# Fitting a nanobody to a putative quinol monooxygenase

The surface this nanobody covers is a stretch of β-strand, the short loop leading into it, and a neighboring helical patch. It belongs to a putative quinol monooxygenase from Micromonosporaceae. All structures and binding effects described here are computed, not measured.

Target sequence: MPSYTVIAHYRTTEADARTVREVLSRHAAASAAEPGCVTFTAHQHADDPTRFVLYEVYADEAAFADHRATPHFRDNIEGIVVPLLLERTWTALSKIEPTAPR

Starting nanobody: QVQLQESGGGLVQAGGSLRLSCAASGQTSSILSMGWFRQAPGKEREFVALIQLRTGITYYADSVQGRFTISRDNAETTVYLQMNSLKPEDTAVYYCAASEWSEFRGPGFYAYWGQGTQVTVSS

A model of the two together, with the target as the first chain:
Amino acid sequence: MPSYTVIAHYRTTEADARTVREVLSRHAAASAAEPGCVTFTAHQHADDPTRFVLYEVYADEAAFADHRATPHFRDNIEGIVVPLLLERTWTALSKIEPTAPR
Amino acid sequence: QVQLQESGGGLVQAGGSLRLSCAASGQTSSILSMGWFRQAPGKEREFVALIQLRTGITYYADSVQGRFTISRDNAETTVYLQMNSLKPEDTAVYYCAASEWSEFRGPGFYAYWGQGTQVTVSS
């Protein structure tokens, strides 16, 4: 089954940017430890401290659903980050596998 | 849990106006956008308009641009759809929807839905 990739985009205020950055740092660590999570990295825009991008790879769509059901998702994302956001979007992606080497 | 209640539907002649309301109640702190969808008999539910609750930014389907205006009440998580210059093809059940996301137009991104209100535009 192909992996399930999520790109999430968050925007907050200047006043809340440091808080969002700090929470995303520990959220990324907790999320990367999930059995079904292949990769979880959080990024702040280089030229706009209020904007963040989350790059998330899961074994499958069910593993993404499990991620959203975790205590750390509820506590970090639903409990702290989302109340501070002005904008929140995401895109689901399927990896295009590179051609296998000869 | 979020509950949505629409009101304001009805029968109106072509060229007329209606104003729809949608009140959100319950645990609304995680809702970042609200919008309107409509479904005519035998057709799929289609996007009409959305508003980002914390920025005020709005988006419209091409078919209603310039005729419909979505707006919000800052204090109560209530959104409105002012529908002007109504046409018979606007006849549909109109659904209010709410999302934990800020700007998606697809119905699958909306976790909460009202029961719908009928709008009928006679020629």
């Amino acid at each position: 089954m192909p992996s399930y990739t999520v790109i999430a985009h968050y925007r907050t205020t200047e006043a809340d940017a440091r808080t969002v950055r700090e929470v995303l740092s520990r959220h990324a660590a907790a999320s990367a430890a999930e059995p079904g999570c292949v990769t979880f990295t959080a990024h702040q825009h280089a030229d706009d401290p209020t904007r963040f991008v989350l790059y998330e790879v899961y074994a499958d769509e069910a593993a993404f659903a499990d991620h959203r059901a975790t205590p750390h998702f509820r506590d970090n994302i639903e409990g702290i980050v989302v109340p501070l956001l002005l904008e929140r979007t995401w895109t689901a992606l399927s990896k295009i596998e590179p051609t296998a080497p000869r | 849990q979020v509950q949505l209640q629409e009101s304001g539907g009805g029968l109106v002649q072509a060229g007329g106006s209606l104003r729809l309301s949608c009140a959100a109640s319950g645990q609304t702190s995680s809702i970042l956008s609200m919008g309107w969808f409509r479904q005519a008999p035998g057709k799929e539910r289609e996007f009409v308009a959305l508003i980002q609750l914390r920025t005020g930014i709005t988006y419209y389907a091409d078919s209603v641009q310039g005729r419909f205006t979505i707006s919000r009440d800052n204090a109560e998580t209530t959104v409105y759809l002012q529908m002007n210059s109504l046409k018979p093809e606007d006849t549909a059940v109109y659904y209010c929807a709410a999302s934990e996301w800020s700007e998606f137009r697809g119905p699958g991104f909306y976790a909460y839905w009202g029961q719908g209100t009928q709008v009928t535009v006679s020629s």

Numbering is sequential along each chain and follows no antibody scheme. At the start, CDR2 meets the target around V82 to L86, CDR1 rests on target R88, and CDR3 runs along the strand from target E87 to W90. Each step edits the current lead, the best design so far, and only edits that improve on it are carried forward.

## 1. T55->S

Binder T55, in CDR2, rests against target L86. As for T55->S, the binder ends up with worse predicted binding.

No reliable pose emerges. Serine keeps the hydroxyl but lacks threonine's methyl group, which probably supplies useful nonpolar contact with the leucine.

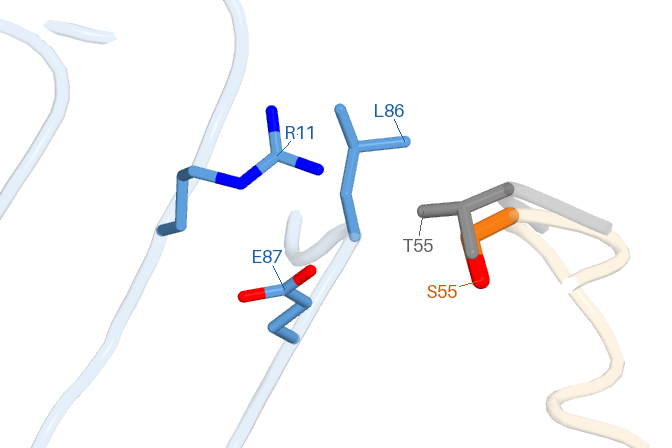
T55->S near target R11, L86 and E87, with the old side chain gray, the new one orange and target residues blue. Dashes in these pictures mark polar contacts in a single prediction; only those that persist from model to model count as bonds in the text.

## 2. Q52->R

Binder Q52, also in CDR2, only grazes target L86 and E87. Taken on its own, Q52->R is predicted to disfavor binding.

An arginine might seem a natural partner for target E87, but the variant cannot be placed with confidence, so the contacts offer no explanation.

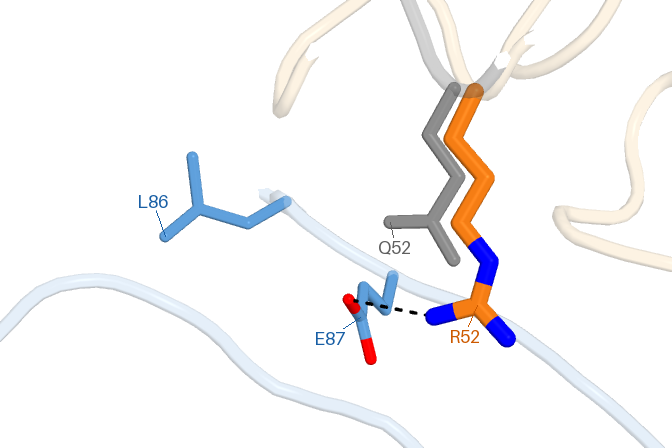
Q52->R beside target L86 and E87.

## 3. L32->Y

Binder L32, in CDR1, lies against target R88. The edit under evaluation is L32->Y, and the result is modelled as a looser binder than the current lead.

Its pose is uncertain. A rigid aromatic ring may be too bulky for the space beside the strand.

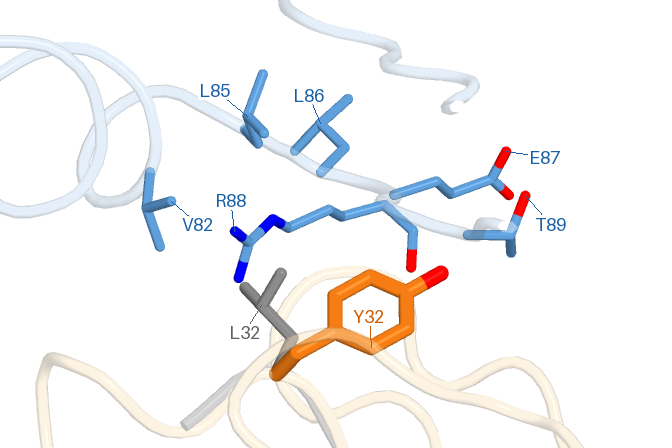
L32->Y laid onto the earlier pose, near target V82 and L85 through T89.

## 4. L32->M

The same leucine, on target R88, now becomes methionine. L32->M is expected to leave the binder holding the target more tightly, and this variant becomes the current lead.

M32 keeps target R88 and also reaches L85 and E87. Binder E100 gains a salt bridge to target R88, while binder R54 stops packing against target P83. A flexible, unbranched chain probably follows this surface better than leucine or tyrosine can.

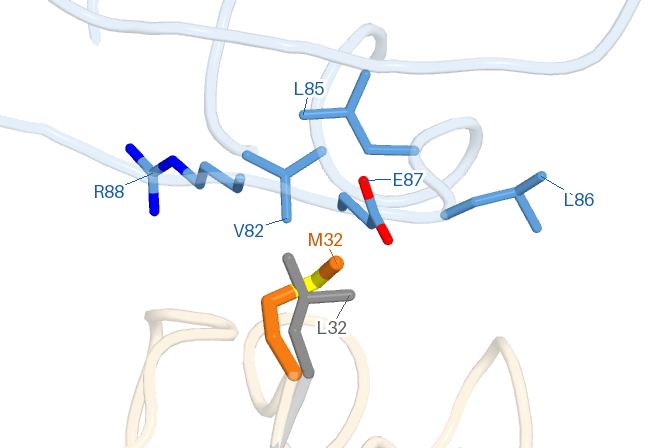
L32->M among target V82 and L85 through R88.

## 5. R54->Q and S102->A

Binder R54, in CDR2, hydrogen-bonds to the backbone of target V82, P83 and L85 and leans on L86. Binder S102, in CDR3, contacts target E87 and bonds to the backbone of target R88 through both main chain and side chain. As for R54->Q with S102->A, predicted binding ends up far worse.

No dependable pose is found. Glutamine is shorter than arginine and alanine has no hydroxyl, so either edit could cost hydrogen bonds.

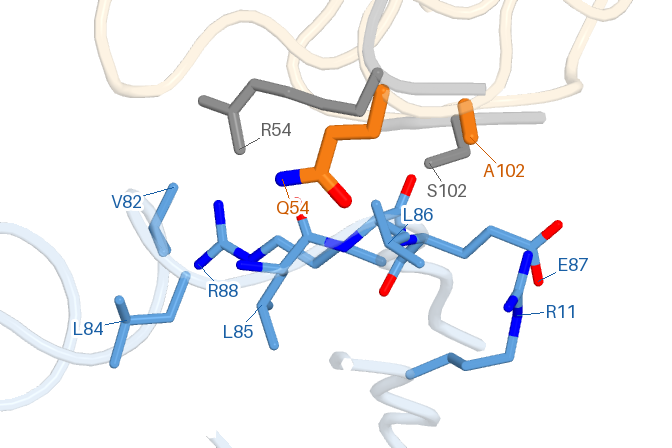
R54->Q and S102->A laid onto the earlier pose, near target V82 and L85 through R88.

## 6. R54->H

Here only binder R54 changes, with its bonds to the backbone of target V82, P83 and L85. By itself, R54->H is computed to disfavor binding strongly.

The complex is not confidently modelled. Arginine suits the exposed carbonyls at the end of a helix, and in this lead the shorter histidine apparently cannot replace it.

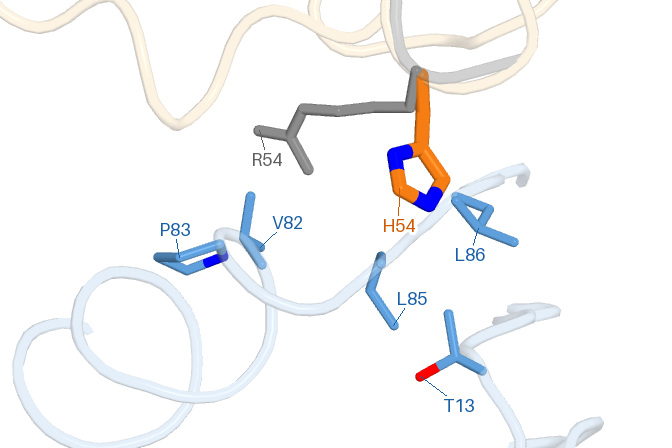
R54->H laid onto the earlier pose, near target V82, P83, L85 and L86.

## 7. E100->W

Binder E100, in CDR3, forms salt bridges with target R68 and R88. The test is E100->W, and it yields a looser predicted binder than the current lead.

There is no trustworthy pose to inspect, but tryptophan removes the charge that complements both arginines and adds bulk. Either could account for the loss.

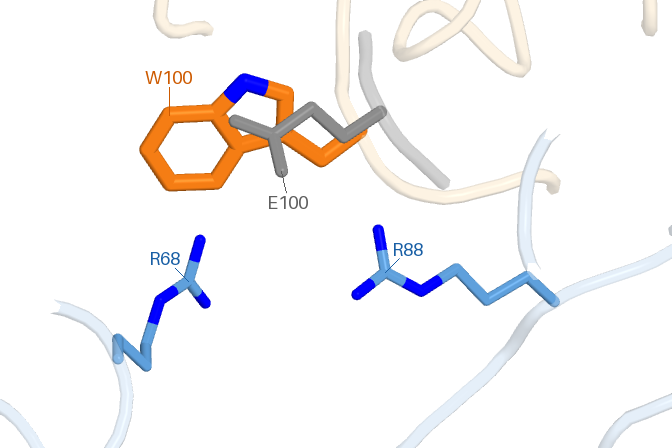
E100->W beside target R68 and R88.

## 8. S30->N, R54->K, I57->V and S102->G

Binder S30 and I57 brush target V82 and E87, respectively. Binder R54 bonds to the target backbone where helix turns to loop, and binder S102 to that of target R88. Together, the four edits are expected to leave the binder holding far less tightly.

Its placement is unresolved. Lysine has fewer hydrogen-bond donors than arginine, and glycine loses the hydroxyl and loosens the loop. Both are plausible causes, though no edit is isolated.

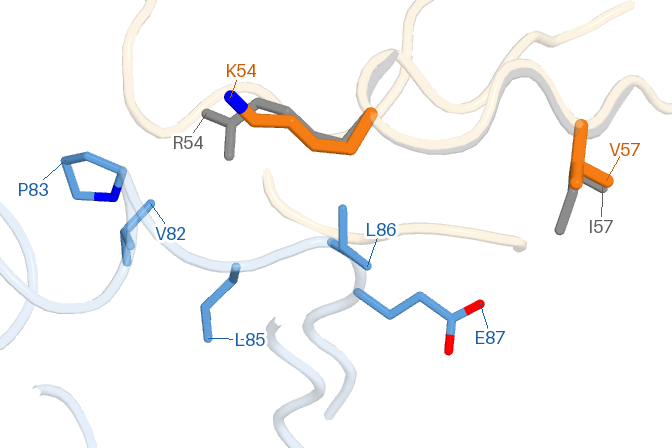
R54->K and I57->V laid onto the earlier pose, near target V82, P83 and L85 through E87.

## 9. W101->N

Binder W101, in CDR3, lies across target R88, T89 and W90. As for W101->N, the binder ends up binding better in the prediction, and the edit is kept.

N101 still contacts target T89 and adds a hydrogen bond to the backbone of target W90. Binder E100 also bonds to that tryptophan, and binder F104 packs against target T89 and T91. Binder E103 loses its packing on target T89, and binder R105 its bond to the target W90 backbone. A small polar residue that engages the strand's backbone seems to suit this spot better than a large ring.

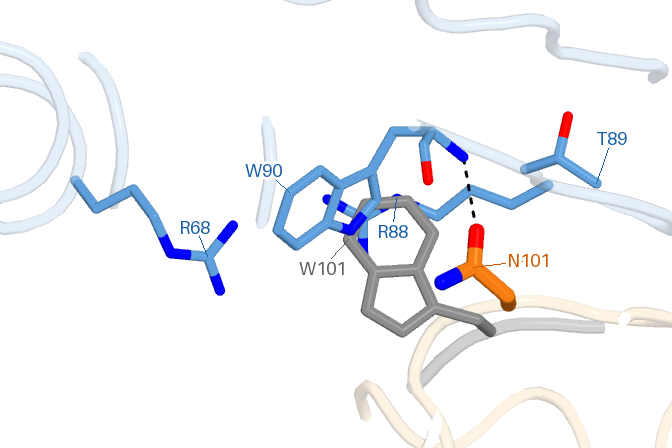
W101->N near target R68, R88, T89 and W90.

## 10. S30->L and I31->V

In CDR1, binder S30 lightly touches target V82 and R88, while binder I31 has no stable contact. Taken as a pair, S30->L and I31->V are predicted to favor binding, and both enter the current lead.

L30 settles against target F73, E78 and V82, although binder M32 gives up target L85. V31 still makes no stable contact. Covering this largely nonpolar helical patch is the likely benefit, but neither edit is tested alone.

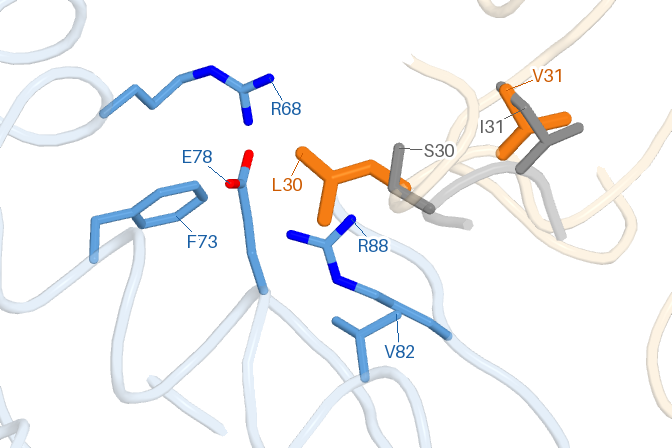
S30->L and I31->V near target R68, F73, E78, V82 and R88.

## 11. R54->Y

Binder R54 still bonds to the backbone of target V82, P83 and L85 and contacts L86. With R54->Y under evaluation, the modelled binder is looser than the current lead.

Y54 merely skims target L85 and L86. Binder M32 regains target L85, but this apparently does not make up for the missing hydrogen bonds.

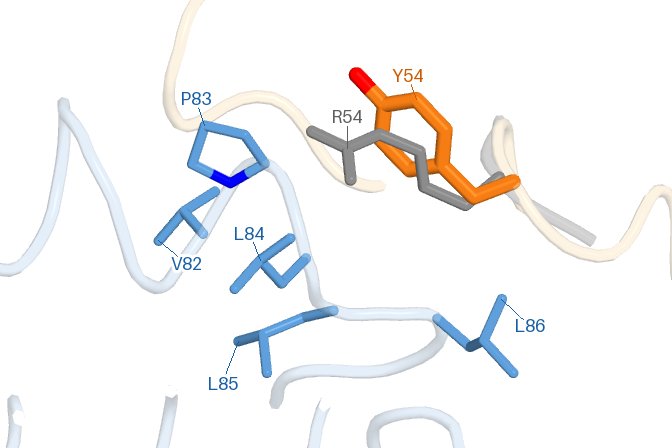
R54->Y beside target V82 through L86.

## 12. S102->D and F109->S

Binder S102 sits against target E87 and bonds to the target R88 backbone, while binder F109, in CDR3, now only grazes target T91. S102->D with F109->S is expected to leave the binder attached less tightly.

D102 preserves the backbone bonds but no longer packs against target E87, perhaps because the two acids repel. S109 has no lasting contact. Binder F104 loses target T89 and T91 as binder E103 regains T89. Either edit may contribute.

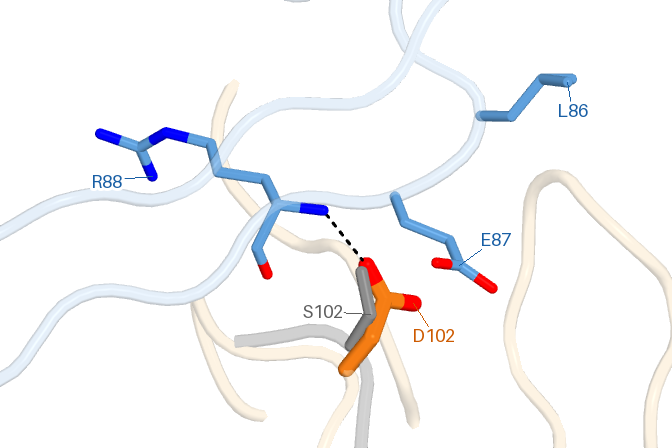
S102->D beside target L86, E87 and R88.

## 13. N101->L

Binder N101 touches target T89 and bonds to the backbone of target W90. As for N101->L, computed binding ends up worse.

L101 packs against both residues, but its side chain cannot form the hydrogen bond. Binder E100 also loses its bond to target W90, and binder L30 and F104 lose target F73 and T89, respectively, though binder M32 regains target L85. Since tryptophan and leucine both trail asparagine, polar bonding probably matters more here than nonpolar coverage.

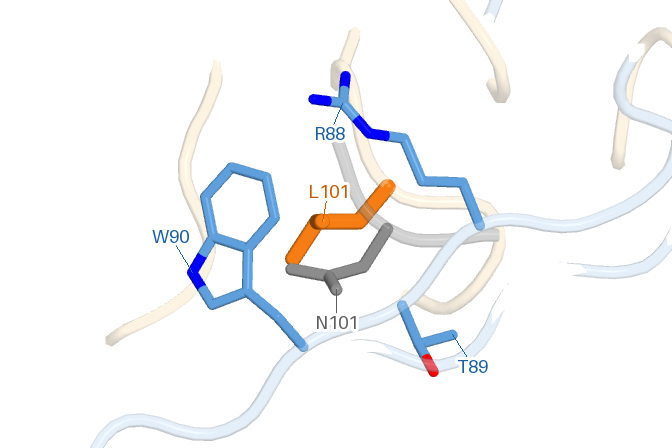
N101->L beside target R88, T89 and W90.

## 14. S29->F and L30->V

Binder S29 brushes target E78 and V82, and binder L30 covers target F73, E78 and V82. Taken together, S29->F and L30->V appear in the calculation to disfavor binding.

F29 rests on target E78 and binder M32 regains target L85, but V30 scarcely reaches target V82. Valine may be too short for the helical patch, although the phenylalanine could share the blame.

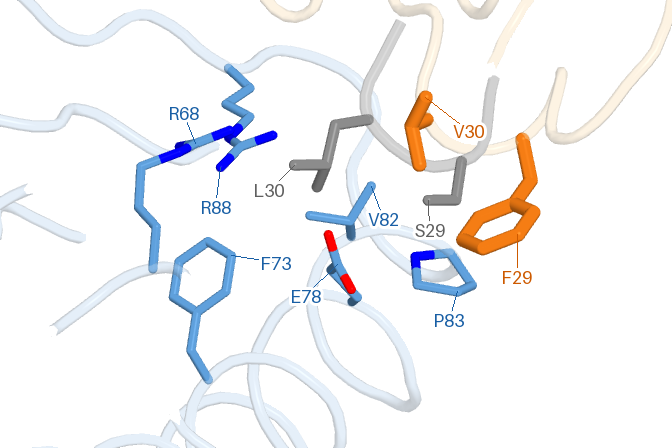
S29->F and L30->V near target F73, E78 and V82.

## 15. R54->H, E103->D, G106->S and Y110->N

Binder R54 holds the backbone of target V82, P83 and L85. In CDR3, binder E103 lies near the like-charged target E87, while binder G106 and Y110 have no stable contacts. These four edits are evaluated together, and the result is a tighter predicted binder than the current lead, which it replaces.

H54 packs against target V82 and L86 and bonds to the backbone of L85. D103 just touches target T89, and S106 has no stable contact. N110 rests on target W90 and bonds to its backbone. Binder E100 and F109 also gain packing on that tryptophan, and binder S29 bonds to target E78, while binder F104 loses target T89 and T91.

R54->H alone is strongly unfavorable in step 6, so context probably matters. The added contacts around target W90, or less repulsion near target E87, may support the histidine or offset its cost. No single edit can claim the gain.

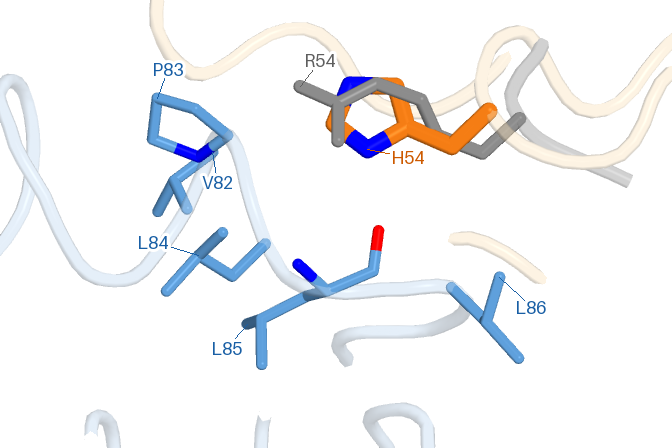
R54->H beside target V82 through L86.

## 16. S29->T, S102->N, F109->K and N110->Y

Binder S29 bonds to target E78, and binder S102 engages target E87 and R88. Binder F109 covers target W90, T91 and A92, and binder N110 bonds to the target W90 backbone. The four edits are expected to leave the binder gripping less tightly.

N102 keeps the serine's contacts, while T29 touches target E78 without the hydrogen bond. K109 and Y110 lack stable contacts, and binder E100 stops packing on target W90. The lost interactions at target W90 and E78 are plausible causes, but cannot be separated here.

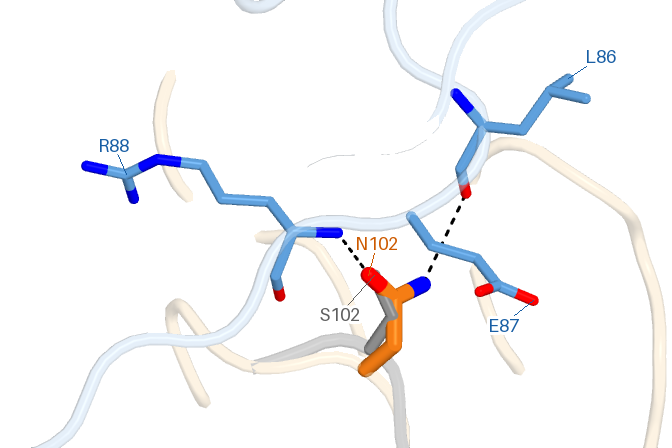
S102->N beside target L86, E87 and R88.

## 17. F109->P

Binder F109, lying over target W90, T91 and A92, now changes alone. As for F109->P, the binder ends up with predicted binding about as good as before, and the current lead stays.

P109 makes no stable contact, and binder E100 again loses its packing on target W90. Those contacts may be worth little, or proline may compensate by stiffening the loop. This hints that the loss in step 16 involves more than the missing ring.

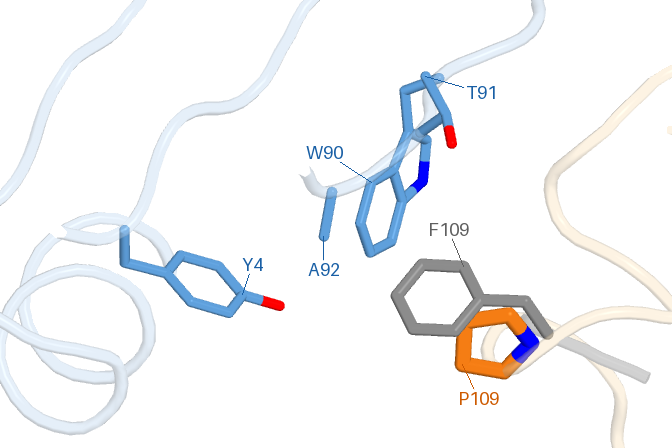
F109->P near target Y4, W90, T91 and A92.

## 18. H54->R, S102->T, D103->N and S106->Y

Binder H54 engages target V82, L85 and L86, and binder S102 target E87 and R88. Binder D103 grazes target T89, and binder S106 has no stable partner. Taken as a group, the four edits are predicted to disfavor binding.

R54 bonds to the backbone of target V82 and P83 and packs on P83, but misses L85 and L86. T102 keeps the serine's contacts, N103 and Y106 make no lasting ones, and binder M32 regains target L85. Arginine may fit this lead less well than earlier ones, though the other edits could also be responsible.

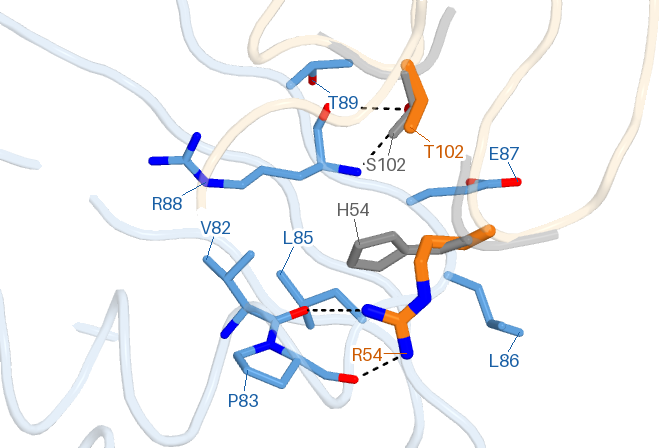
H54->R and S102->T near target V82, P83 and L85 through T89.

## The best design and what the target wants

The best design is the lead from step 15. It carries S30->L, I31->V, L32->M, R54->H, W101->N, E103->D, G106->S and Y110->N. It is predicted to bind far better than the start, with a confidently modelled interface.

Final sequence: QVQLQESGGGLVQAGGSLRLSCAASGQTSLVMSMGWFRQAPGKEREFVALIQLHTGITYYADSVQGRFTISRDNAETTVYLQMNSLKPEDTAVYYCAASENSDFRSPGFNAYWGQGTQVTVSS

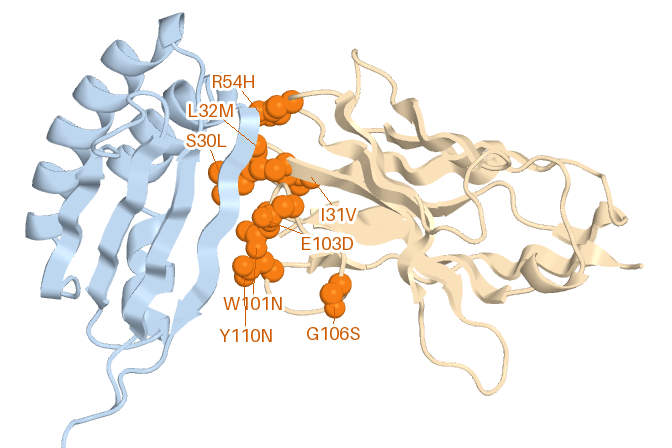
The final complex, with the target pale blue, the binder pale orange and side chains that differ from the start as orange spheres.

Along the target strand, the predictions favor small polar CDR3 residues that bond to the backbone: binder S102 at target R88, and binder N101 and, less certainly, N110 at target W90. They also favor an acid at binder position 100 to pair with target R68 and R88. Binder F109 appears replaceable, at least by proline.

In CDR1, they favor flexible methionine at position 32, against target E87 and R88, and probably a nonpolar chain at position 30 long enough to reach target F73 and V82. In CDR2, they favor T55 on target L86 and a residue at position 54 that bonds to the target backbone. Arginine serves there in the earlier leads, while histidine succeeds only alongside other edits.

The predictions argue against tyrosine at binder position 32 or 54, arginine at 52, tryptophan at 100, bulky nonpolar residues at 101, and possibly an acid at 102, next to target E87.